# Tuning a minibinder against an EsaB/YukD family protein

The target is an EsaB/YukD family protein from Eubacteriales.

Target sequence: MMIVKVIFAEMNHAYDFKVDETQKVKQVATEMAEMIAEKEHLNLSKDPGMFLLCQQNRQSVFLPESTLADNQVSYGDTLFLV

Starting minibinder: NVEKAIEEEKKKLEEIFDENGVPEEDRKKAFEQFDAIVEVAIEEFGEESEEGEEMLIGLLKKLFVILVFLFANPN

Predicted complex (target, then binder):
Amino acid sequence: MMIVKVIFAEMNHAYDFKVDETQKVKQVATEMAEMIAEKEHLNLSKDPGMFLLCQQNRQSVFLPESTLADNQVSYGDTLFLV
Amino acid sequence: NVEKAIEEEKKKLEEIFDENGVPEEDRKKAFEQFDAIVEVAIEEFGEESEEGEEMLIGLLKKLFVILVFLFANPN
Repeated sequence: MMIVKVIFAEMNHAYDFKVDETQKVKQVATEMAEMIAEKEHLNLSKDPGMFLLCQQNRQSVFLPESTLADNQVSYGDTLFLV
Repeated sequence: NVEKAIEEEKKKLEEIFDENGVPEEDRKKAFEQFDAIVEVAIEEFGEESEEGEEMLIGLLKKLFVILVFLFANPN
């Protein structure tokens, strides 16, 4: 488990998440988006596509089948959810 | 047609990268990531159905925005 700061790019608002770094990025990104949508009362049905995680300082878009550990994400790193 | 949409988004990326002076090494990294994500998405959504094609095109536009942000965002 690690804590990461996630910026939801559309809103430019940061959220802290406690995540399992061994979980697949596809699952982690989906769960983050669902939790943000619930908190902000957003409807995700207009965005049926795949959510992606990326990291600006490494210019990296994470493969959905990879993990945060595979992408060498450290605790306290900032990620963008798109 | 998914293949045509892929080529169109890649051309748009090259134009933005040209305009912002993105180094060749960064372009290589950006396009490698583009291709890798698209490959996963094709497997996930399938390119043979109308619904799959629509999701793939949506992903291509999202991926364009992300890669411009990561590689062509001047500070």

Every structure and binding outcome here comes from computation rather than experiment.

## 1. Q33M and F71N

Q: What happens when the starting binder takes on Q33M and F71N?

A: Binding is predicted to weaken sharply. Binder Q33 originally hydrogen-bonds to the backbone of target Q59 and V61, while binder F71 rests against target Q59. The mutant cannot be placed reliably on the target, so its contacts are unknown and neither change can be singled out.

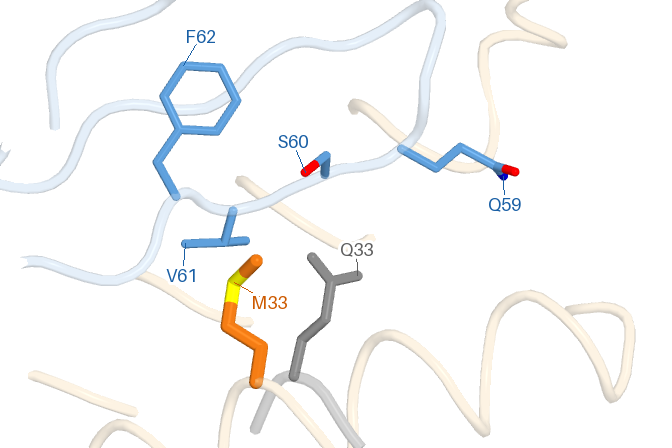
Q33M overlaid on the starting pose near target Q59, S60 and V61, with the old side chain gray, the new one orange and target residues blue. These views use one predicted model apiece and draw its polar contacts as dashes; some don't hold up in repeat predictions, and the text doesn't count them.

## 2. F45N and F71T

Q: How do two aromatic-to-polar changes, F45N and F71T, fare?

A: The mutant ranks far worse than the start. Binder position 45, in helix 2, loses its hold on target M50, and position 71, in helix 3, now only grazes target Q59. Small polar groups probably cannot cover the surface that the rings do.

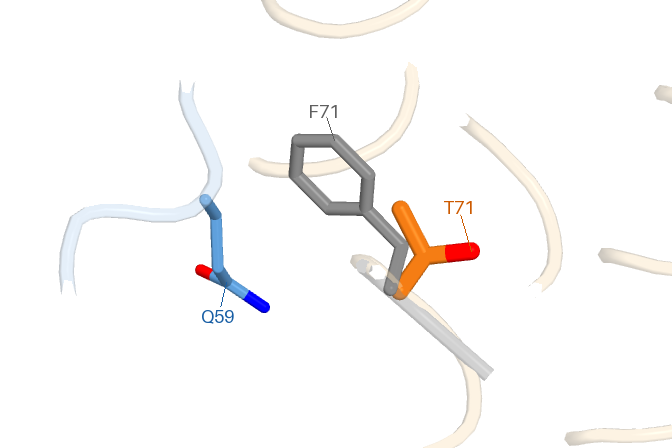
F71T beside target Q59.

## 3. M55V and L59W

Q: What do M55V and L59W do in helix 3?

A: The modelled interaction gets weaker. Both new side chains meet target M50, and the tryptophan also reaches target L52, but binder K62 loses its salt bridge to target D47. The added packing may not make up for that charge pair.

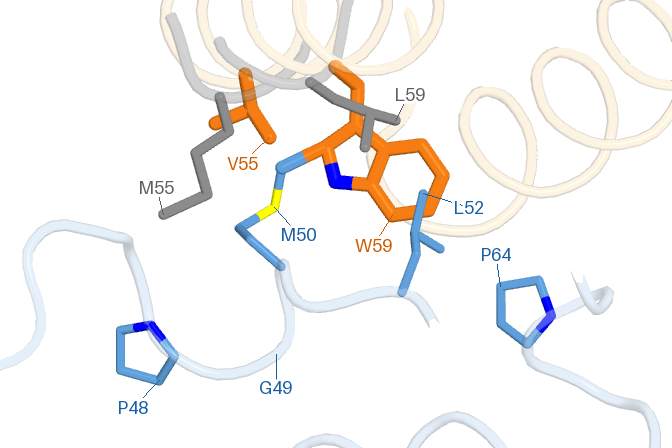
L59W and M55V with target P48, M50 and L52.

## 4. E44Q and L70E

Q: What if E44Q removes one negative charge and L70E adds another?

A: Predicted binding is much weaker, and no reliable bound arrangement emerges. In the starting binder, E44 pairs with target K26, and L70 nestles among target C54, Q56, Q59 and S60. Losing a salt bridge and burying a charge could both be costly.

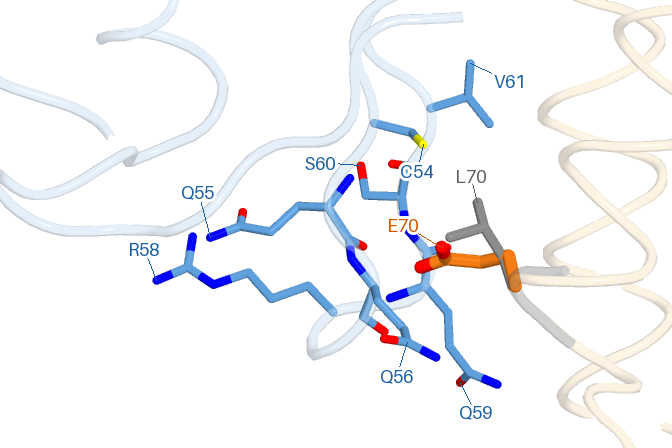
L70E overlaid on the starting pose near target C54, Q56, Q59 and S60.

## 5. E32D and N73L

Q: How does the binder respond to E32D in helix 2 and N73L in its tail?

A: It ranks better and becomes the running best. Neither new side chain touches the target steadily, and the old asparagine only brushes target Q56. Binder E44 also ends up near the like-charged target E65. These contacts do not explain the gain.

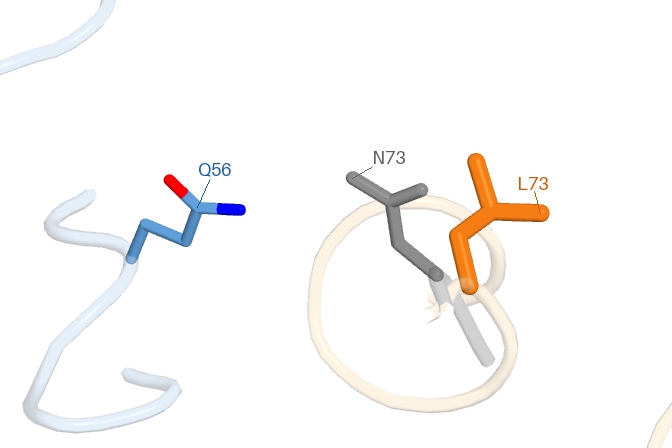
N73L near target Q56.

## 6. I37N and F69I

Q: Where do I37N and F69I take this design?

A: They are predicted to weaken binding. Binder I37 lies against hydrophobic target V61 and L63, a patch that polar asparagine merely skims. At binder position 69, isoleucine trades packing against target Q56 and F80 for a backbone hydrogen bond to that glutamine. Either loss could matter.

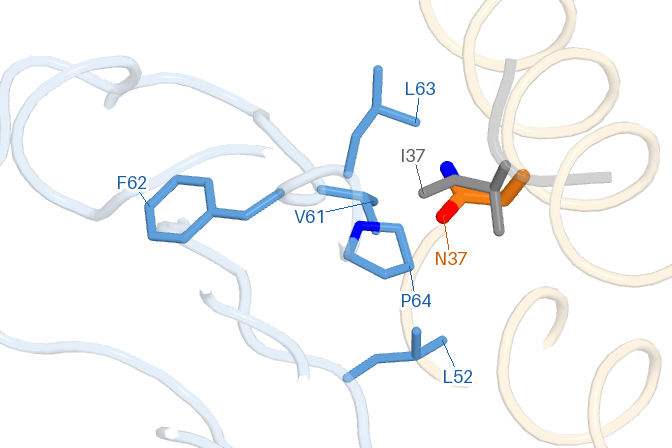
I37N facing target V61, L63 and P64.

## 7. I37A and L70A

Q: What comes of trimming two side chains with I37A and L70A?

A: The modelled interaction gets far weaker. Binder A37 no longer reaches target V61 or L63, and binder A70 keeps only a faint touch on target Q59. Binder Q33 also loses a hydrogen bond. Alanine is probably too small at one or both sites.

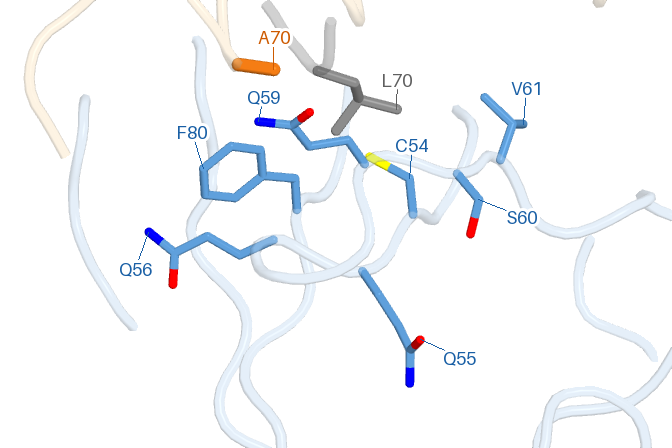
L70A among target C54, Q56, Q59 and S60.

## 8. K29D and F71I

Q: How does the charge reversal K29D play out alongside F71I?

A: This mutant ranks worse. Binder K29 hydrogen-bonds to the backbone of target R58, and both original residues lean on target Q59. Aspartate cannot donate such a bond, and both replacements hardly reach the glutamine, which may loosen this edge of the interface.

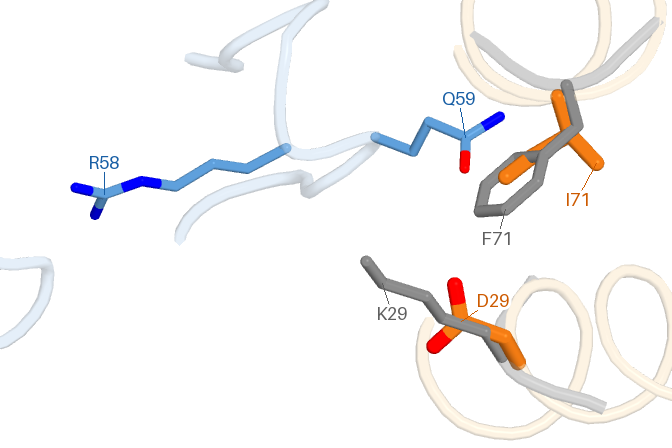
K29D and F71I around target R58 and Q59.

## 9. I66A and L70V

Q: What is the effect of shrinking two helix 3 residues with I66A and L70V?

A: The pair is predicted to strengthen binding and is carried forward. Binder position 66 shifts from target L52, C54 and V82 to target V61, while binder V70 keeps target C54, Q59 and S60.

Elsewhere, binder D26 gains a hydrogen bond to target Q59 and binder L63 meets target L52, although binder K62 and N75 lose hydrogen bonds. The smaller side chains may let the helices settle into a better fit.

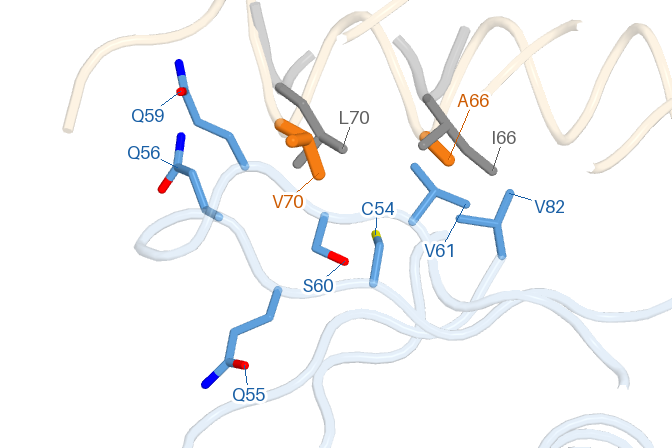
L70V and I66A with target C54, Q59, V61 and V82.

## 10. E44L and N75D

Q: What follows from E44L and N75D?

A: Predicted binding weakens. The leucine finds target M50 but gives up the salt bridge to target K26, and the terminal aspartate has less contact with target Q56 than asparagine does. Those losses seem to outweigh removing a negative charge from beside target E65.

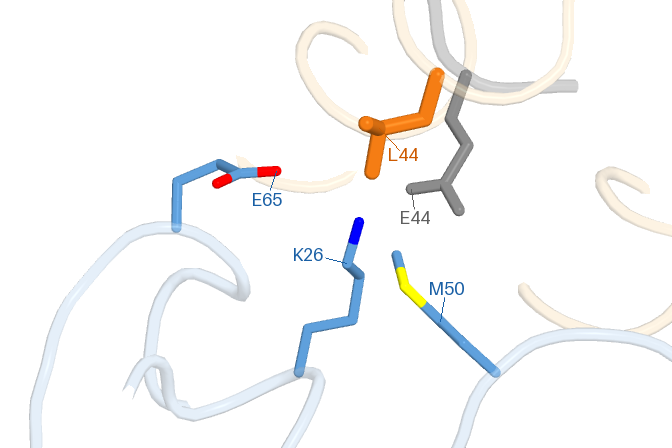
E44L near target K26, M50 and E65.

## 11. E54D and A66V

Q: How do the conservative changes E54D and A66V compare with the running best?

A: They rank worse. Binder V66 adds contacts with target C54 and V82, but binder positions 54 and 55 both let go of target P48, and binder Q33 loses its bond to target Q59. Extra bulk at binder position 66 may disturb the fit elsewhere.

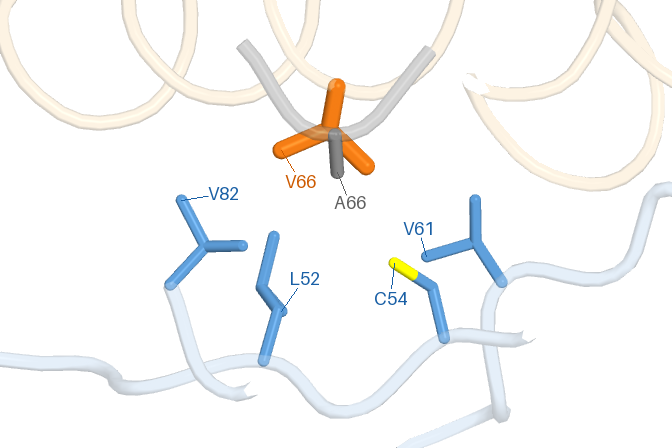
A66V among target C54, V61 and V82.

## 12. A41G and F69I

Q: What happens when F69I is paired with A41G?

A: The modelled interaction gets stronger, and both changes join the running best. Binder I69 retains contact with target F80 and a backbone hydrogen bond to target Q56. Glycine, like alanine, scarcely touches target M50, which now meets binder E44 instead of binder L59.

The contacts offer no clear cause. F69I also appears in mutant 6, so its partner change or the surrounding sequence probably matters.

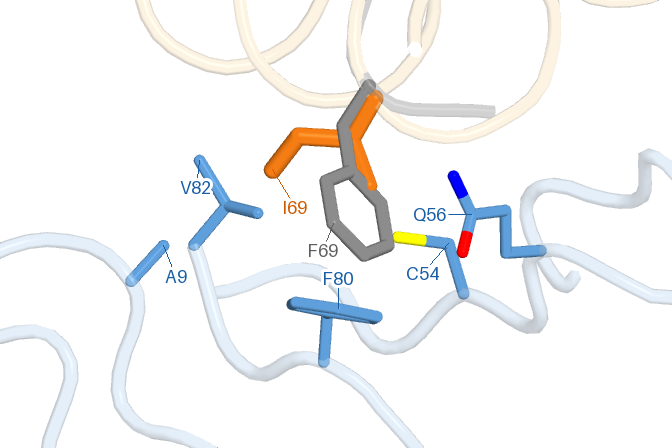
F69I beside target Q56, F80 and V82.

## 13. G58W and L67Y

Q: What do two added aromatic residues, G58W and L67Y, bring?

A: They bring a large drop in predicted binding. Tryptophan presses against target P48, which glycine only approaches, and tyrosine keeps leucine's contact with target V61. However, binder D26 and Q33 lose their hydrogen bonds to the target, suggesting that bulk on helix 3 displaces helix 2.

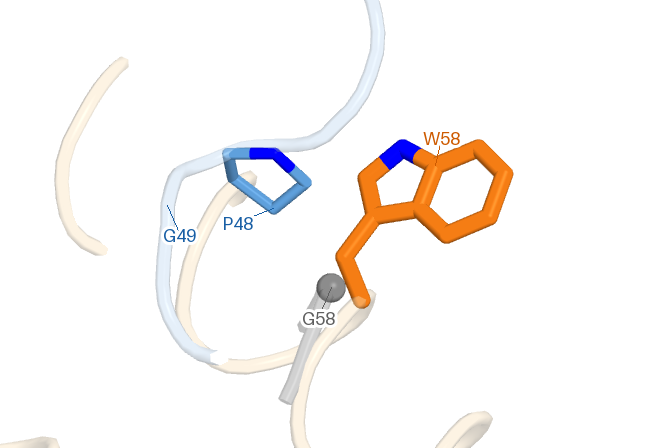
G58W next to target P48 and G49.

## 14. Q33F and E54R

Q: How does a mutant with Q33F and E54R rank?

A: It ranks about the same, so the running best stays. Binder F33 swaps hydrogen bonds to the target backbone for packing against target S60 and V61, and binder R54 makes fuller contact with target P48. New packing may offset the missing bonds.

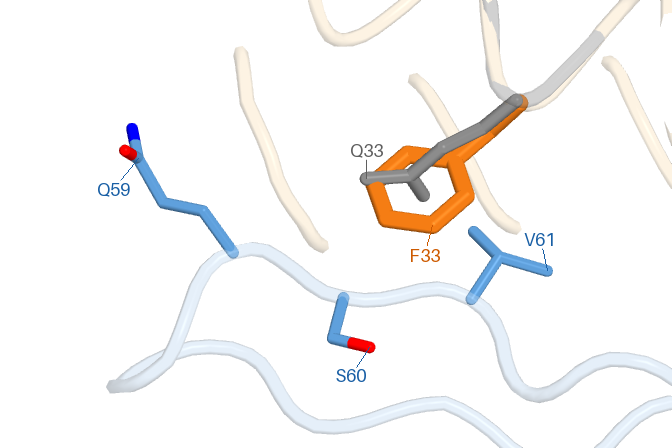
Q33F alongside target Q59, S60 and V61.

## 15. D26T and K62W

Q: What if D26T and K62W replace two charged residues?

A: The modelled interaction becomes much weaker. Binder position 26 loses its hydrogen bond to target Q59. Binder W62 lies against target K46 and V82, but cannot reproduce lysine's salt bridge to target D47. Both polar losses may contribute.

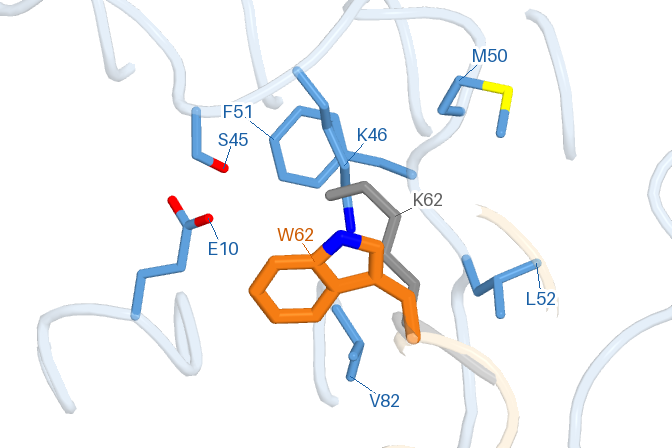
K62W with target K46, M50 and V82.

## 16. E54K and K62L

Q: How does relocating a lysine through E54K and K62L turn out?

A: It is predicted to weaken binding. Binder K54 finds no steady partner, where glutamate has a glancing contact with target P48. Binder L62 preserves packing against target M50 and V82 but lacks the pairing with target D47, which suggests that the charge matters here.

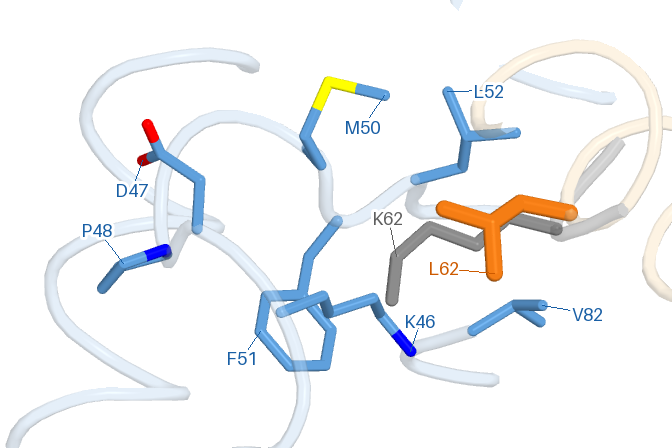
K62L near target D47, M50 and V82.

## 17. D26P and V40W

Q: What do D26P and V40W do in helix 2?

A: Predicted binding is essentially unchanged, and neither is kept. Valine contacts only target P64, whereas tryptophan also reaches target M50 and hydrogen-bonds to target E65. Proline forfeits the bond to target Q59, and some packing around target G49 disappears, so gains and losses may cancel.

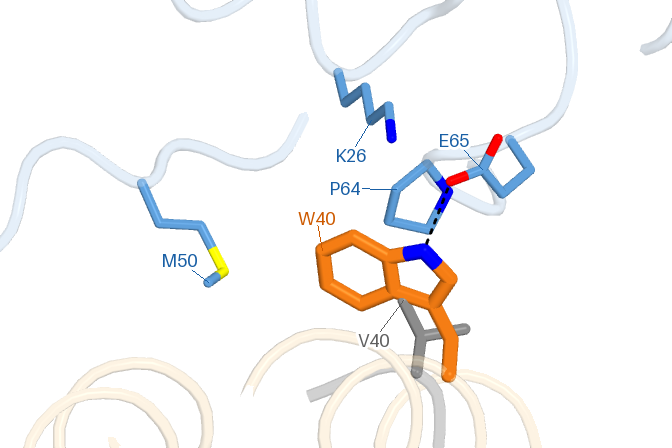
V40W beside target M50, P64 and E65.

## 18. Q33E and I37A

Q: Where does combining Q33E with I37A lead?

A: The mutant ranks worse. Binder E33 keeps a hydrogen bond to the backbone of target V61 but not Q59, plausibly because glutamate lacks glutamine's donor group. Binder A37 also gives up isoleucine's packing against target V61.

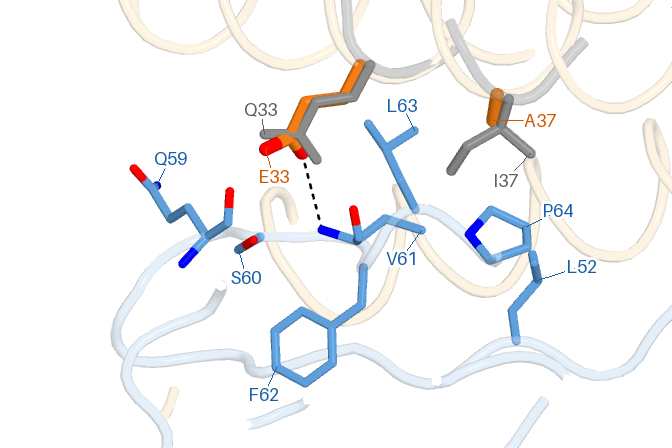
Q33E and I37A facing target Q59, S60, V61 and L63.

## 19. K62A and P74A

Q: What is the result of K62A and P74A?

A: Binding is predicted to weaken greatly. Binder A62 touches target L52 but loses the salt bridge to target D47 and the packing against target M50 and V82. The binder's tail also loses a backbone hydrogen bond to target Q56, so the cost may be shared.

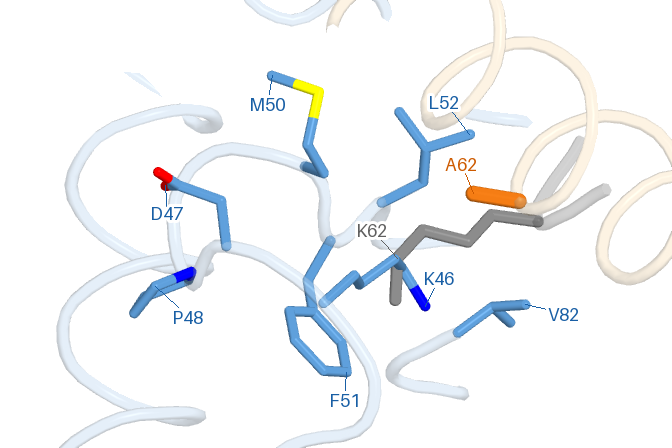
K62A with target D47, M50, L52 and V82.

## The overall best design

Mutant 12 is the overall best and ranks far better than the start. It carries E32D, A41G, I66A, F69I, L70V and N73L, and its interface is predicted with confidence.

Final sequence: NVEKAIEEEKKKLEEIFDENGVPEEDRKKAFDQFDAIVEVGIEEFGEESEEGEEMLIGLLKKLFVALVIVFALPN

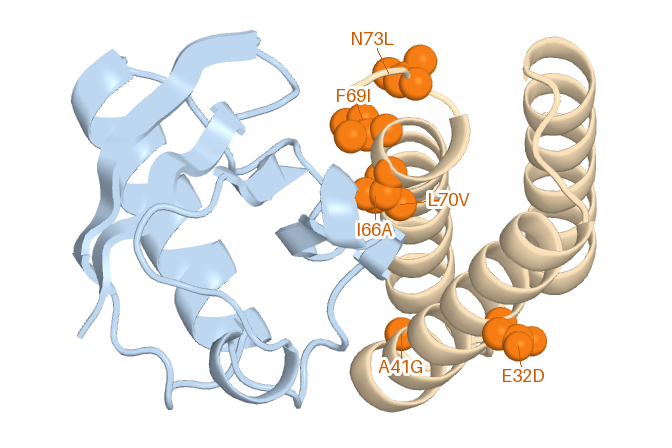
The final complex, with the target pale blue, the binder pale orange and side chains that differ from the start as orange spheres.

## What this target wants from a binder

Because the changes come in pairs, preferences at single positions are inferences.

The predictions most consistently favor lysine at binder position 62, where its charged tip pairs with target D47 and its long chain can lie against target M50 and V82. They also favor glutamate at binder position 44, opposite target K26.

In the middle of the interface, they favor carefully sized hydrophobic residues. Binder I37, A66 and L67 gather around target V61, binder V70 meets target C54, and binder I69 covers target F80. Binder L59 and L63 share target L52. Phenylalanines at binder positions 45 and 71 appear to suit target M50 and Q59, respectively.

Binder D26 and Q33 supply hydrogen bonds around target Q59 and V61, though new packing may compensate for losing them. The binder's tail bonds to target Q56 through its backbone.

The predictions argue against removing either salt bridge, putting alanine or polar residues at binder positions 37 and 70, replacing the two phenylalanines with smaller groups, or crowding helix 3 with tryptophan. They favor a close overall fit over simply adding contacts.